# Side-chain edits in a minibinder designed against an SMI1/KNR4 family protein

The starting design is an 87-residue helical minibinder that sits against an SMI1/KNR4 family protein from Eubacteriales, mainly through its third helix. All structures and outcomes described here are predicted by computation, and none is measured.

Target sequence: MENAWKYKIDLKDPQAFAKVETLREIRIPKELRQFIEEHNAATPSNYHFMVGSTERVFGAVLSYDESETEADRVYPALDAIKNKKLIPFAIDPFGNYICYALDKNEVVFWDHETEDVTSTGKNLKQFIENLY

Starting design: NILKKKFEKYFNSVKEKVLEFLAKVASDPDDFEFEEFLKGLTAEELNKNEFLKFIQIVFIIMKKHPEINELIKDDNKKVIKAYKELQ

Computed backbone of the complex, before any changes:
């Protein structure tokens, strides 16, 4: 079943992605940028996914607006994640981040307590389509 | 034991505060569905799937109704911490 996305907050800053690209010295892939533009801050109706044998929860897409006050922003994740090639795009309710890994064009899970990075084994399209 | 009693204390605190809040402000089908789900939960018999759903529902309520955040944010953090300690 296709996800229903709720509680979106439209991006307001036309430079939102450029600011992150400058900060990280990277280029955000078009597919990730489009996903964030469509779903900024939004919460999916199907929100479970597996990381290895562990079931995890997709809380919400991070807001890419630096001045956002109504949703979790990407900027704390950018401060927390040392590897600049991990682009955070979502948060779980436990404070962990879901990231796009530029090196392999895949979705990875970043654990805020251990800083471990674990592959989901999926690219962005597959990851979103397999939320259940 | 002490860890389970700690979890139950904070779980019940969050659940009761959210239900009291929803009783005052619930206005759409999602709020009513959340209220029904929360009423059916008990701390003593909570499985992992139910807890994950509980936490996501609280996360959504905090986003939909940000005025609740000061009432529950500390206890919500504590219930999450206590749950992880039980695992």

Along binder helix 3, Phe51, Leu52, Ile55 and Phe59 cover a largely nonpolar target surface that includes Val57, Ala60, Pro93 and Phe94. Binder Gln56 hydrogen-bonds to the backbone of target Phe58 and Gly59, while binder Ile60, Lys63 and Lys64 gather around target Tyr7. From helix 2, Asp30 reaches target Lys6 and Tyr7. From helix 4, Ile80 and Lys84 rest on target Phe94, and Lys84 also pairs with target Glu113.

Each variant is built on, and compared with, the best design so far, called the parent sequence.

## Variant 1

Changing lysine 53 to aspartate, in helix 3, is predicted to be strongly beneficial. The lysine only grazes target Tyr47, whereas the aspartate hydrogen-bonds to both Tyr47 and His48 of the target. A short carboxylate probably suits these side chains because it can accept hydrogen bonds from them, which lysine cannot. This variant becomes the parent sequence.

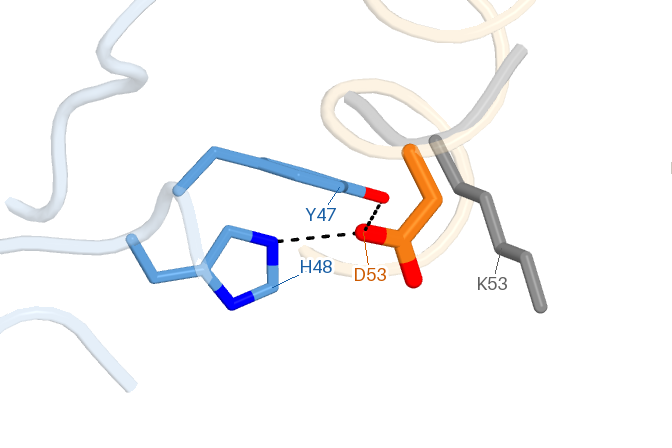
Lysine 53 to aspartate beside target Tyr47 and His48, with the old side chain gray, the new one orange and target residues blue. In every panel, a dashed line is a polar contact in that particular model; the description keeps to bonds found in a majority of the models.

## Variant 2

Valine 79 to asparagine, in helix 4, is computed to be highly unfavorable. The valine has no persistent contact with the target, yet the variant cannot be placed with confidence. Interface contacts do not explain this, although a polar amide might disturb the binder's own packing. Val79 stays.

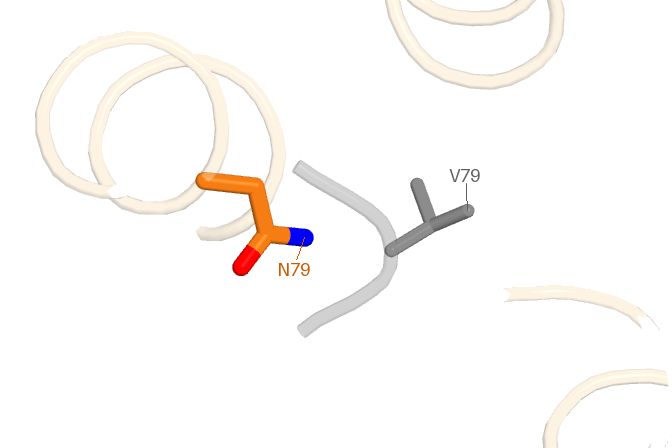
Valine 79 to asparagine, overlaid on the earlier design's pose, with no target residue near enough to show.

## Variant 3

With leucine 52 changed to lysine, the binder is predicted to bind much more weakly. Leu52, in helix 3, lies against target Glu55, Val57 and Phe94, and the lysine variant has no reliable pose. Despite the nearby glutamate, the site seems to suit leucine's branched, nonpolar shape better than a flexible, charged chain. The edit is dropped.

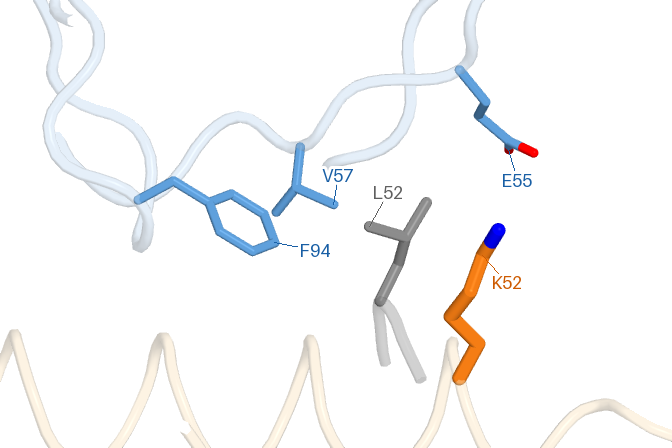
Lysine 52 in place of leucine, overlaid on the earlier design's pose near target Glu55, Val57 and Phe94.

## Variant 4

Three helix 3 edits, phenylalanine 51 to methionine, leucine 52 to arginine and lysine 63 to arginine, together underperform by a wide margin in silico. In the parent sequence, Phe51 and Leu52 share target Phe94, while Lys63 lies on target Tyr7 and hydrogen-bonds to the backbone of Ala41. No dependable pose emerges for the variant. Charge at position 52 is a plausible cause, given variant 3, but the edits are not separated here. None is kept.

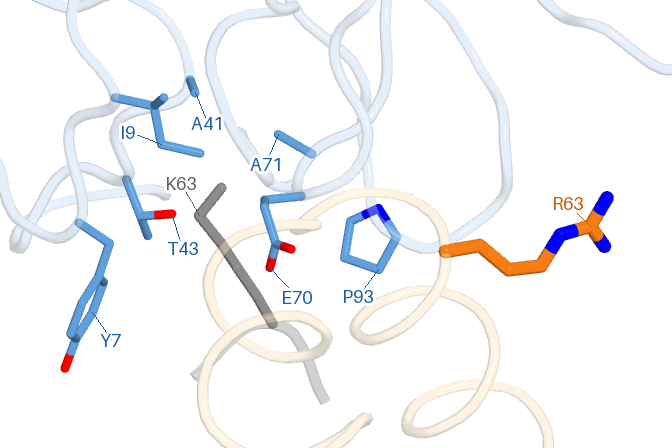
Lysine 63 to arginine, overlaid on the earlier design's pose, with target residues including Tyr7, Ala41 and Glu70.

## Variant 5

Asparagine 49 to arginine, isoleucine 55 to methionine and asparagine 76 to valine are jointly predicted to be beneficial. In helix 3, Asn49 hardly reaches target Glu55, whereas Arg49 forms a salt bridge with it and lies against target His48. Met55 covers target Pro93 and Phe94, as the isoleucine does, and binder Gln56 gains contact with Pro93. Position 76, in helix 4, has no lasting target contact in either form.

The new charge pair is an attractive explanation, but no edit can be credited alone. All three pass into the parent sequence.

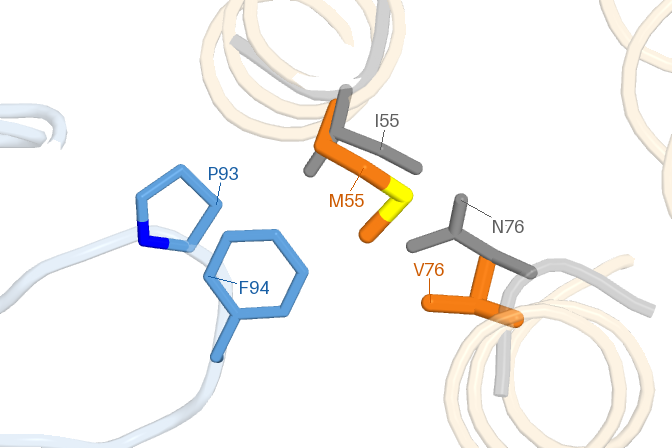
Isoleucine 55 to methionine and asparagine 76 to valine, shown with target Pro93 and Phe94.

## Variant 6

The combination of aspartate 30 to glutamate, phenylalanine 59 to glutamine and lysine 64 to valine is computed to be very unfavorable. In the parent sequence, Asp30 forms a salt bridge with target Lys6 and a hydrogen bond with Tyr7, and Lys64 leans on that same tyrosine. Binder Phe59 covers target Gly59, Ala60, Ile91 and Pro93. The variant's placement is too uncertain to assign contacts. Trading an aromatic ring for an amide over such a nonpolar patch may be costly, though the other edits could contribute. The set is discarded.

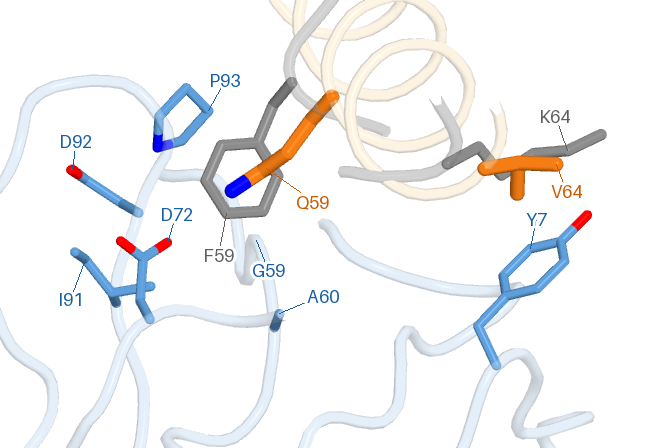
Phenylalanine 59 to glutamine and lysine 64 to valine, with target residues including Tyr7, Gly59, Ala60, Ile91 and Pro93.

## Variant 7

A variant carrying phenylalanine 34 to threonine, leucine 52 to tyrosine and isoleucine 80 to phenylalanine is predicted to bind far more weakly. In helix 2, position 34 loses its marginal contact with target Tyr7. Tyr52 still meets target Val57 and Phe94 but no longer Glu55, and Phe80 stays on Phe94. These modest changes do not account for so large a decline. The added rings may fit poorly around Phe94, or the binder's fold may depend on Phe34. The parent sequence is retained.

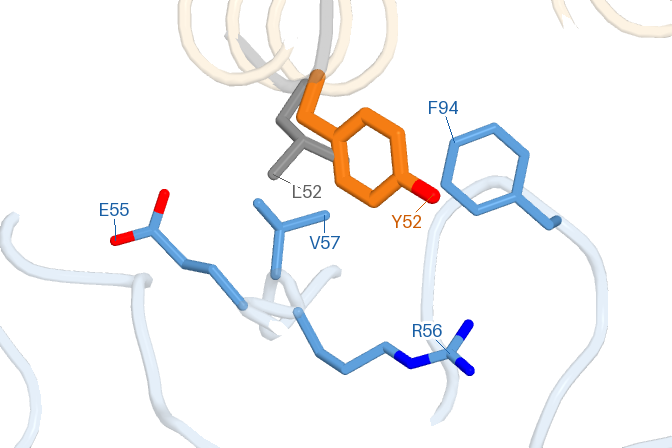
Leucine 52 to tyrosine among target Glu55, Arg56, Val57 and Phe94.

## Variant 8

Lysine 64 to arginine, in helix 3, is predicted to be neutral. Both side chains rest on target Tyr7, and arginine finds no additional partner. Either long, basic residue seems able to lie against the ring. Lys64 remains.

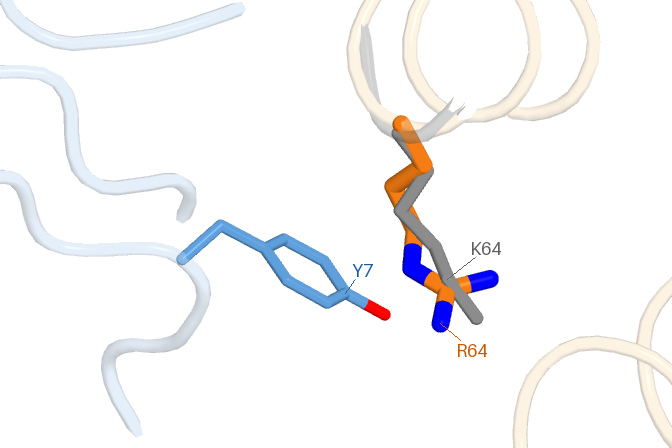
Lysine 64 to arginine next to target Tyr7.

## Variant 9

Together, phenylalanine 34 to tyrosine, aspartate 53 to glycine and phenylalanine 59 to isoleucine are predicted to be severely deleterious. The original Phe34 only brushes target Tyr7, but Asp53 hydrogen-bonds to target Tyr47 and His48, and Phe59 spans the patch around target Ala60. The variant yields no trustworthy pose. Glycine cannot make those side-chain hydrogen bonds and tends to destabilize helices, while isoleucine lacks a broad, flat face. Any of the edits could share in the loss, and none is carried forward.

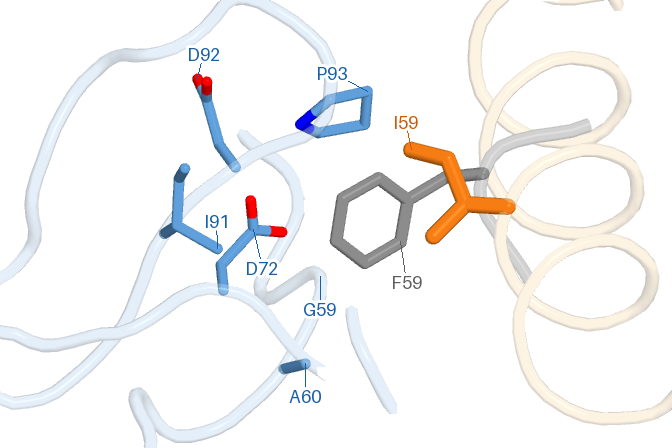
Phenylalanine 59 to isoleucine, with target residues including Gly59, Ala60, Ile91 and Pro93.

## Variant 10

Leucine 52 to arginine, now made alone, underperforms in silico. Arginine preserves the contacts with target Glu55, Val57 and Phe94, and adds a salt bridge and a backbone hydrogen bond to Glu55. Binder Arg49 also gains a hydrogen bond to target His48. These additions apparently fail to offset the loss of leucine's nonpolar fit, perhaps partly because Arg49 already pairs with that glutamate. Leu52 is kept.

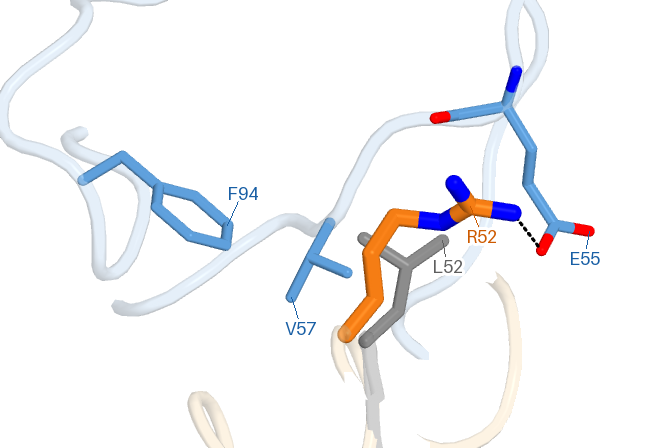
Leucine 52 to arginine against target Glu55, Val57 and Phe94.

## Variant 11

Isoleucine 80 to aspartate, in helix 4, is computed to be unfavorable. The aspartate remains against target Phe94 and forms a salt bridge with target Arg56, while binder Gln56 loses its hydrogen bond to the backbone of target Gly59. Holding a carboxylate against an aromatic ring probably costs more in lost hydration and nonpolar packing than the charge pair returns. The edit is not adopted.

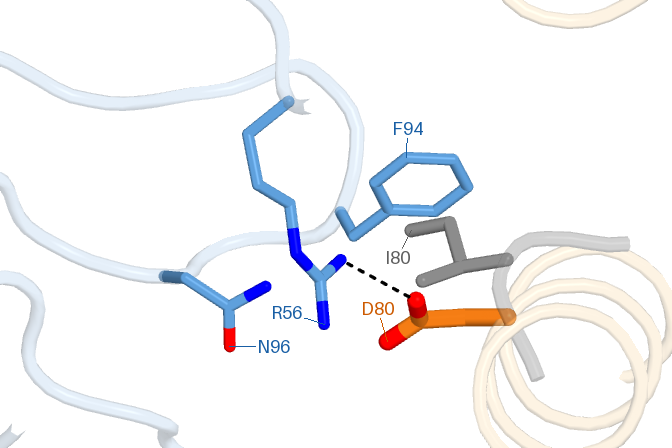
Isoleucine 80 to aspartate near target Arg56, Phe94 and Asn96, with the old binder overlaid on the new pose.

## Variant 12

On its own, lysine 63 to arginine makes little difference in silico. Arginine keeps the hydrogen bond to the backbone of target Ala41, adds one to the backbone of Glu70, and lies on Ala71 instead of Tyr7. Binder Ile60 loses contact with target Thr43. The gains and losses seem to balance, which suggests this edit is not the main cause of the decline in variant 4. The parent sequence keeps Lys63.

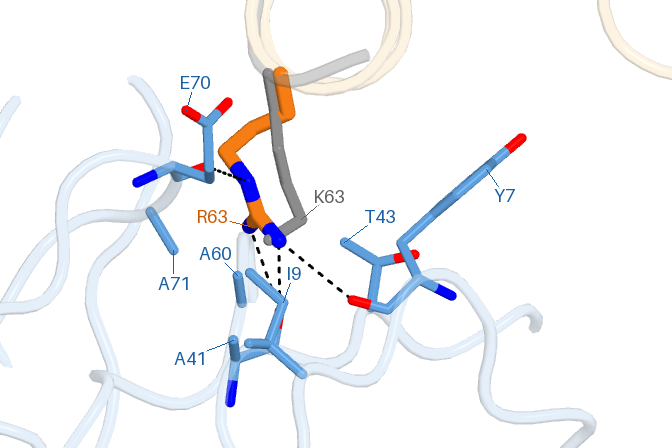
Lysine 63 to arginine among target residues including Tyr7, Ala41, Thr43, Glu70 and Ala71.

## Variant 13

Asparagine 47 to glutamate, aspartate 53 to lysine and isoleucine 57 to threonine are, as a group, predicted to be deleterious. Binder positions 47, in a loop, and 57, in helix 3, make no stable target contact before or after. The restored Lys53 only skims target Tyr47 and His48, giving up the hydrogen bonds to both, while binder Gln56 gains packing on target Gly59. The result agrees with variant 1 in favoring aspartate, although the other edits may also matter. The group is set aside.

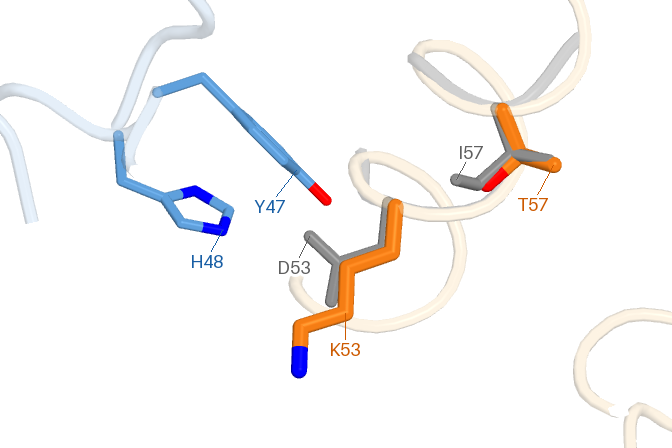
Aspartate 53 to lysine and isoleucine 57 to threonine, shown with target Tyr47 and His48.

## Variant 14

Shortening leucine 52 to valine is predicted to weaken binding greatly. Valine still touches target Val57 and Phe94 but not Glu55. Binder Arg49 leaves target His48, and distant Asp30 loses its salt bridge to target Lys6 and hydrogen bond to Tyr7, while binder Glu33 comes to rest on Lys6. Such widespread changes suggest that the binder shifts when this site is underfilled. Nonpolar character alone appears insufficient, and Leu52 stays.

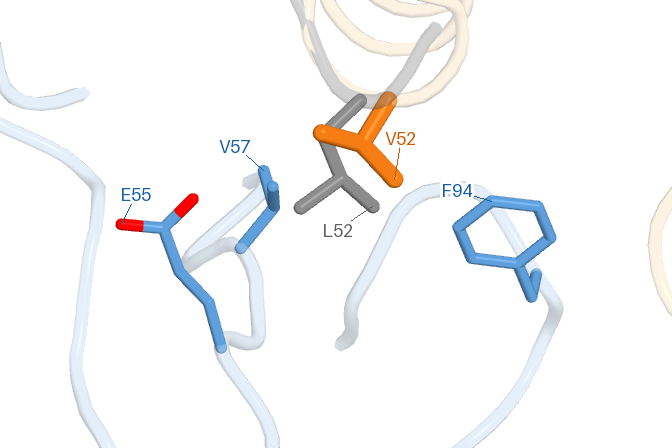
Leucine 52 to valine, with target Glu55, Val57 and Phe94.

## Variant 15

Combining isoleucine 60 to valine, lysine 64 to aspartate and isoleucine 80 to glutamate is computed to be markedly unfavorable. Val60 keeps target Tyr7 but loses Thr43, and Asp64 no longer holds any target contact. Glu80 stays on target Phe94 and hydrogen-bonds to Asn96 and His112, while binder Lys84 gains a salt bridge with target Asp111. However, binder Asp30 loses its polar links to target Lys6 and Tyr7, and Leu52 parts from Phe94. The new polar contacts seem not to compensate for loosening around both aromatic rings, though no single edit can be blamed. None is retained.

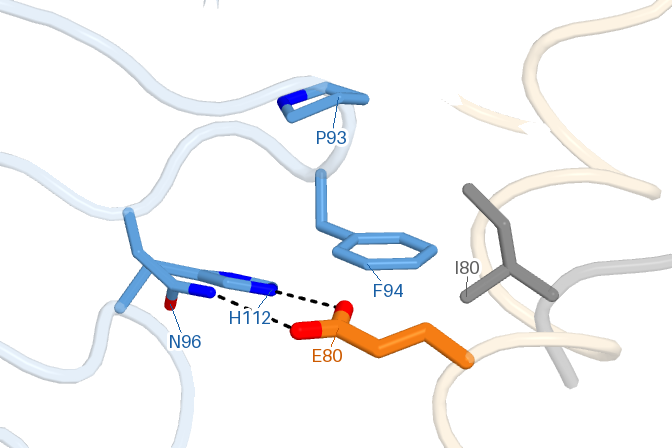
Isoleucine 80 to glutamate beside target Pro93, Phe94, Asn96 and His112.

## Variant 16

Glutamine 56 to arginine, in helix 3, is predicted to leave binding about the same. Glutamine lies against target Tyr47, Val57 and Pro93 and hydrogen-bonds to the backbone of Phe58 and Gly59. Of these partners arginine keeps only Tyr47, bonding instead to the backbone of target Pro44, while binder Asp53 gains packing on Tyr47. The site appears to accept more than one way of reaching the target's backbone. Gln56 remains.

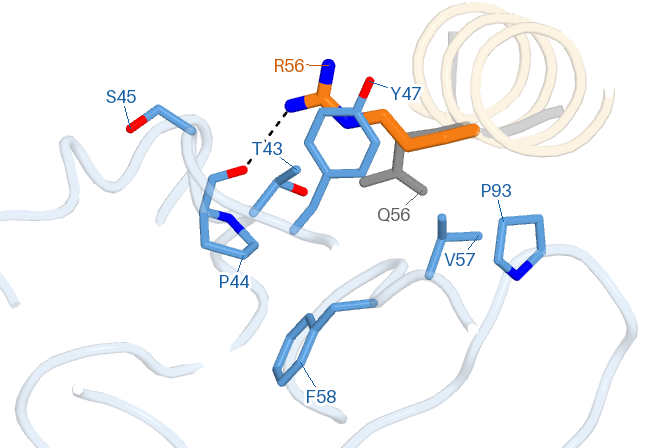
Glutamine 56 to arginine among target residues including Pro44, Tyr47, Val57, Phe58 and Pro93.

## The final design

The best design overall is variant 5, which carries lysine 53 to aspartate, asparagine 49 to arginine, isoleucine 55 to methionine and asparagine 76 to valine. It far outperforms the starting design in silico, and its interface is predicted with confidence.

Final sequence: NILKKKFEKYFNSVKEKVLEFLAKVASDPDDFEFEEFLKGLTAEELNKREFLDFMQIVFIIMKKHPEINELIKDDVKKVIKAYKELQ

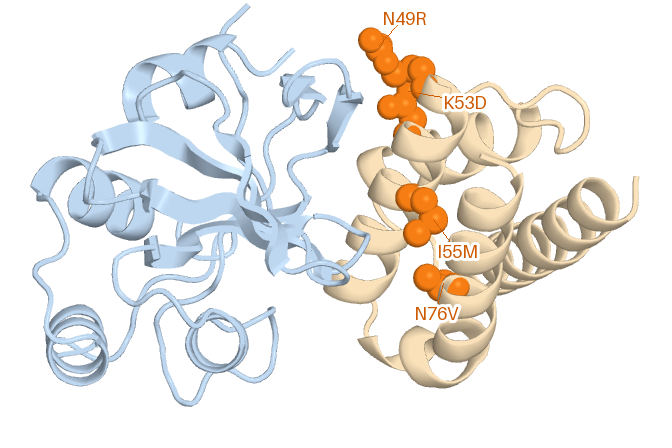
The final complex, with the target pale blue, the binder pale orange and side chains that differ from the start as orange spheres.

## What the predictions favor

The predictions favor a helix that lays well-fitted nonpolar side chains over target Val57, Ala60, Ile91, Pro93 and Phe94. Binder Leu52 is the clearest requirement, since lysine, arginine and valine each fare worse there. Ile80 is preferred to aspartate against target Phe94. Phe51, Met55, Phe59 and Ile60 complete the nonpolar face, although they are only ever edited alongside other positions.

Around that face, the best-supported polar choice is Asp53, which hydrogen-bonds to target Tyr47 and His48. Binder Arg49, Asp30 and Lys84 complement the charges of target Glu55, Lys6 and Glu113, respectively, though their individual worth is untested. Positions 56, 63 and 64 accommodate long polar side chains that reach the target's backbone or lie along its tyrosines, and arginine serves about as well as the original at each.

The predictions argue against placing charge beside target Phe94 at positions 52 and 80, even when it creates a salt bridge, and against shortening Leu52. They also caution against assuming that a residue away from the interface is free to change, as asparagine in place of binder Val79 shows.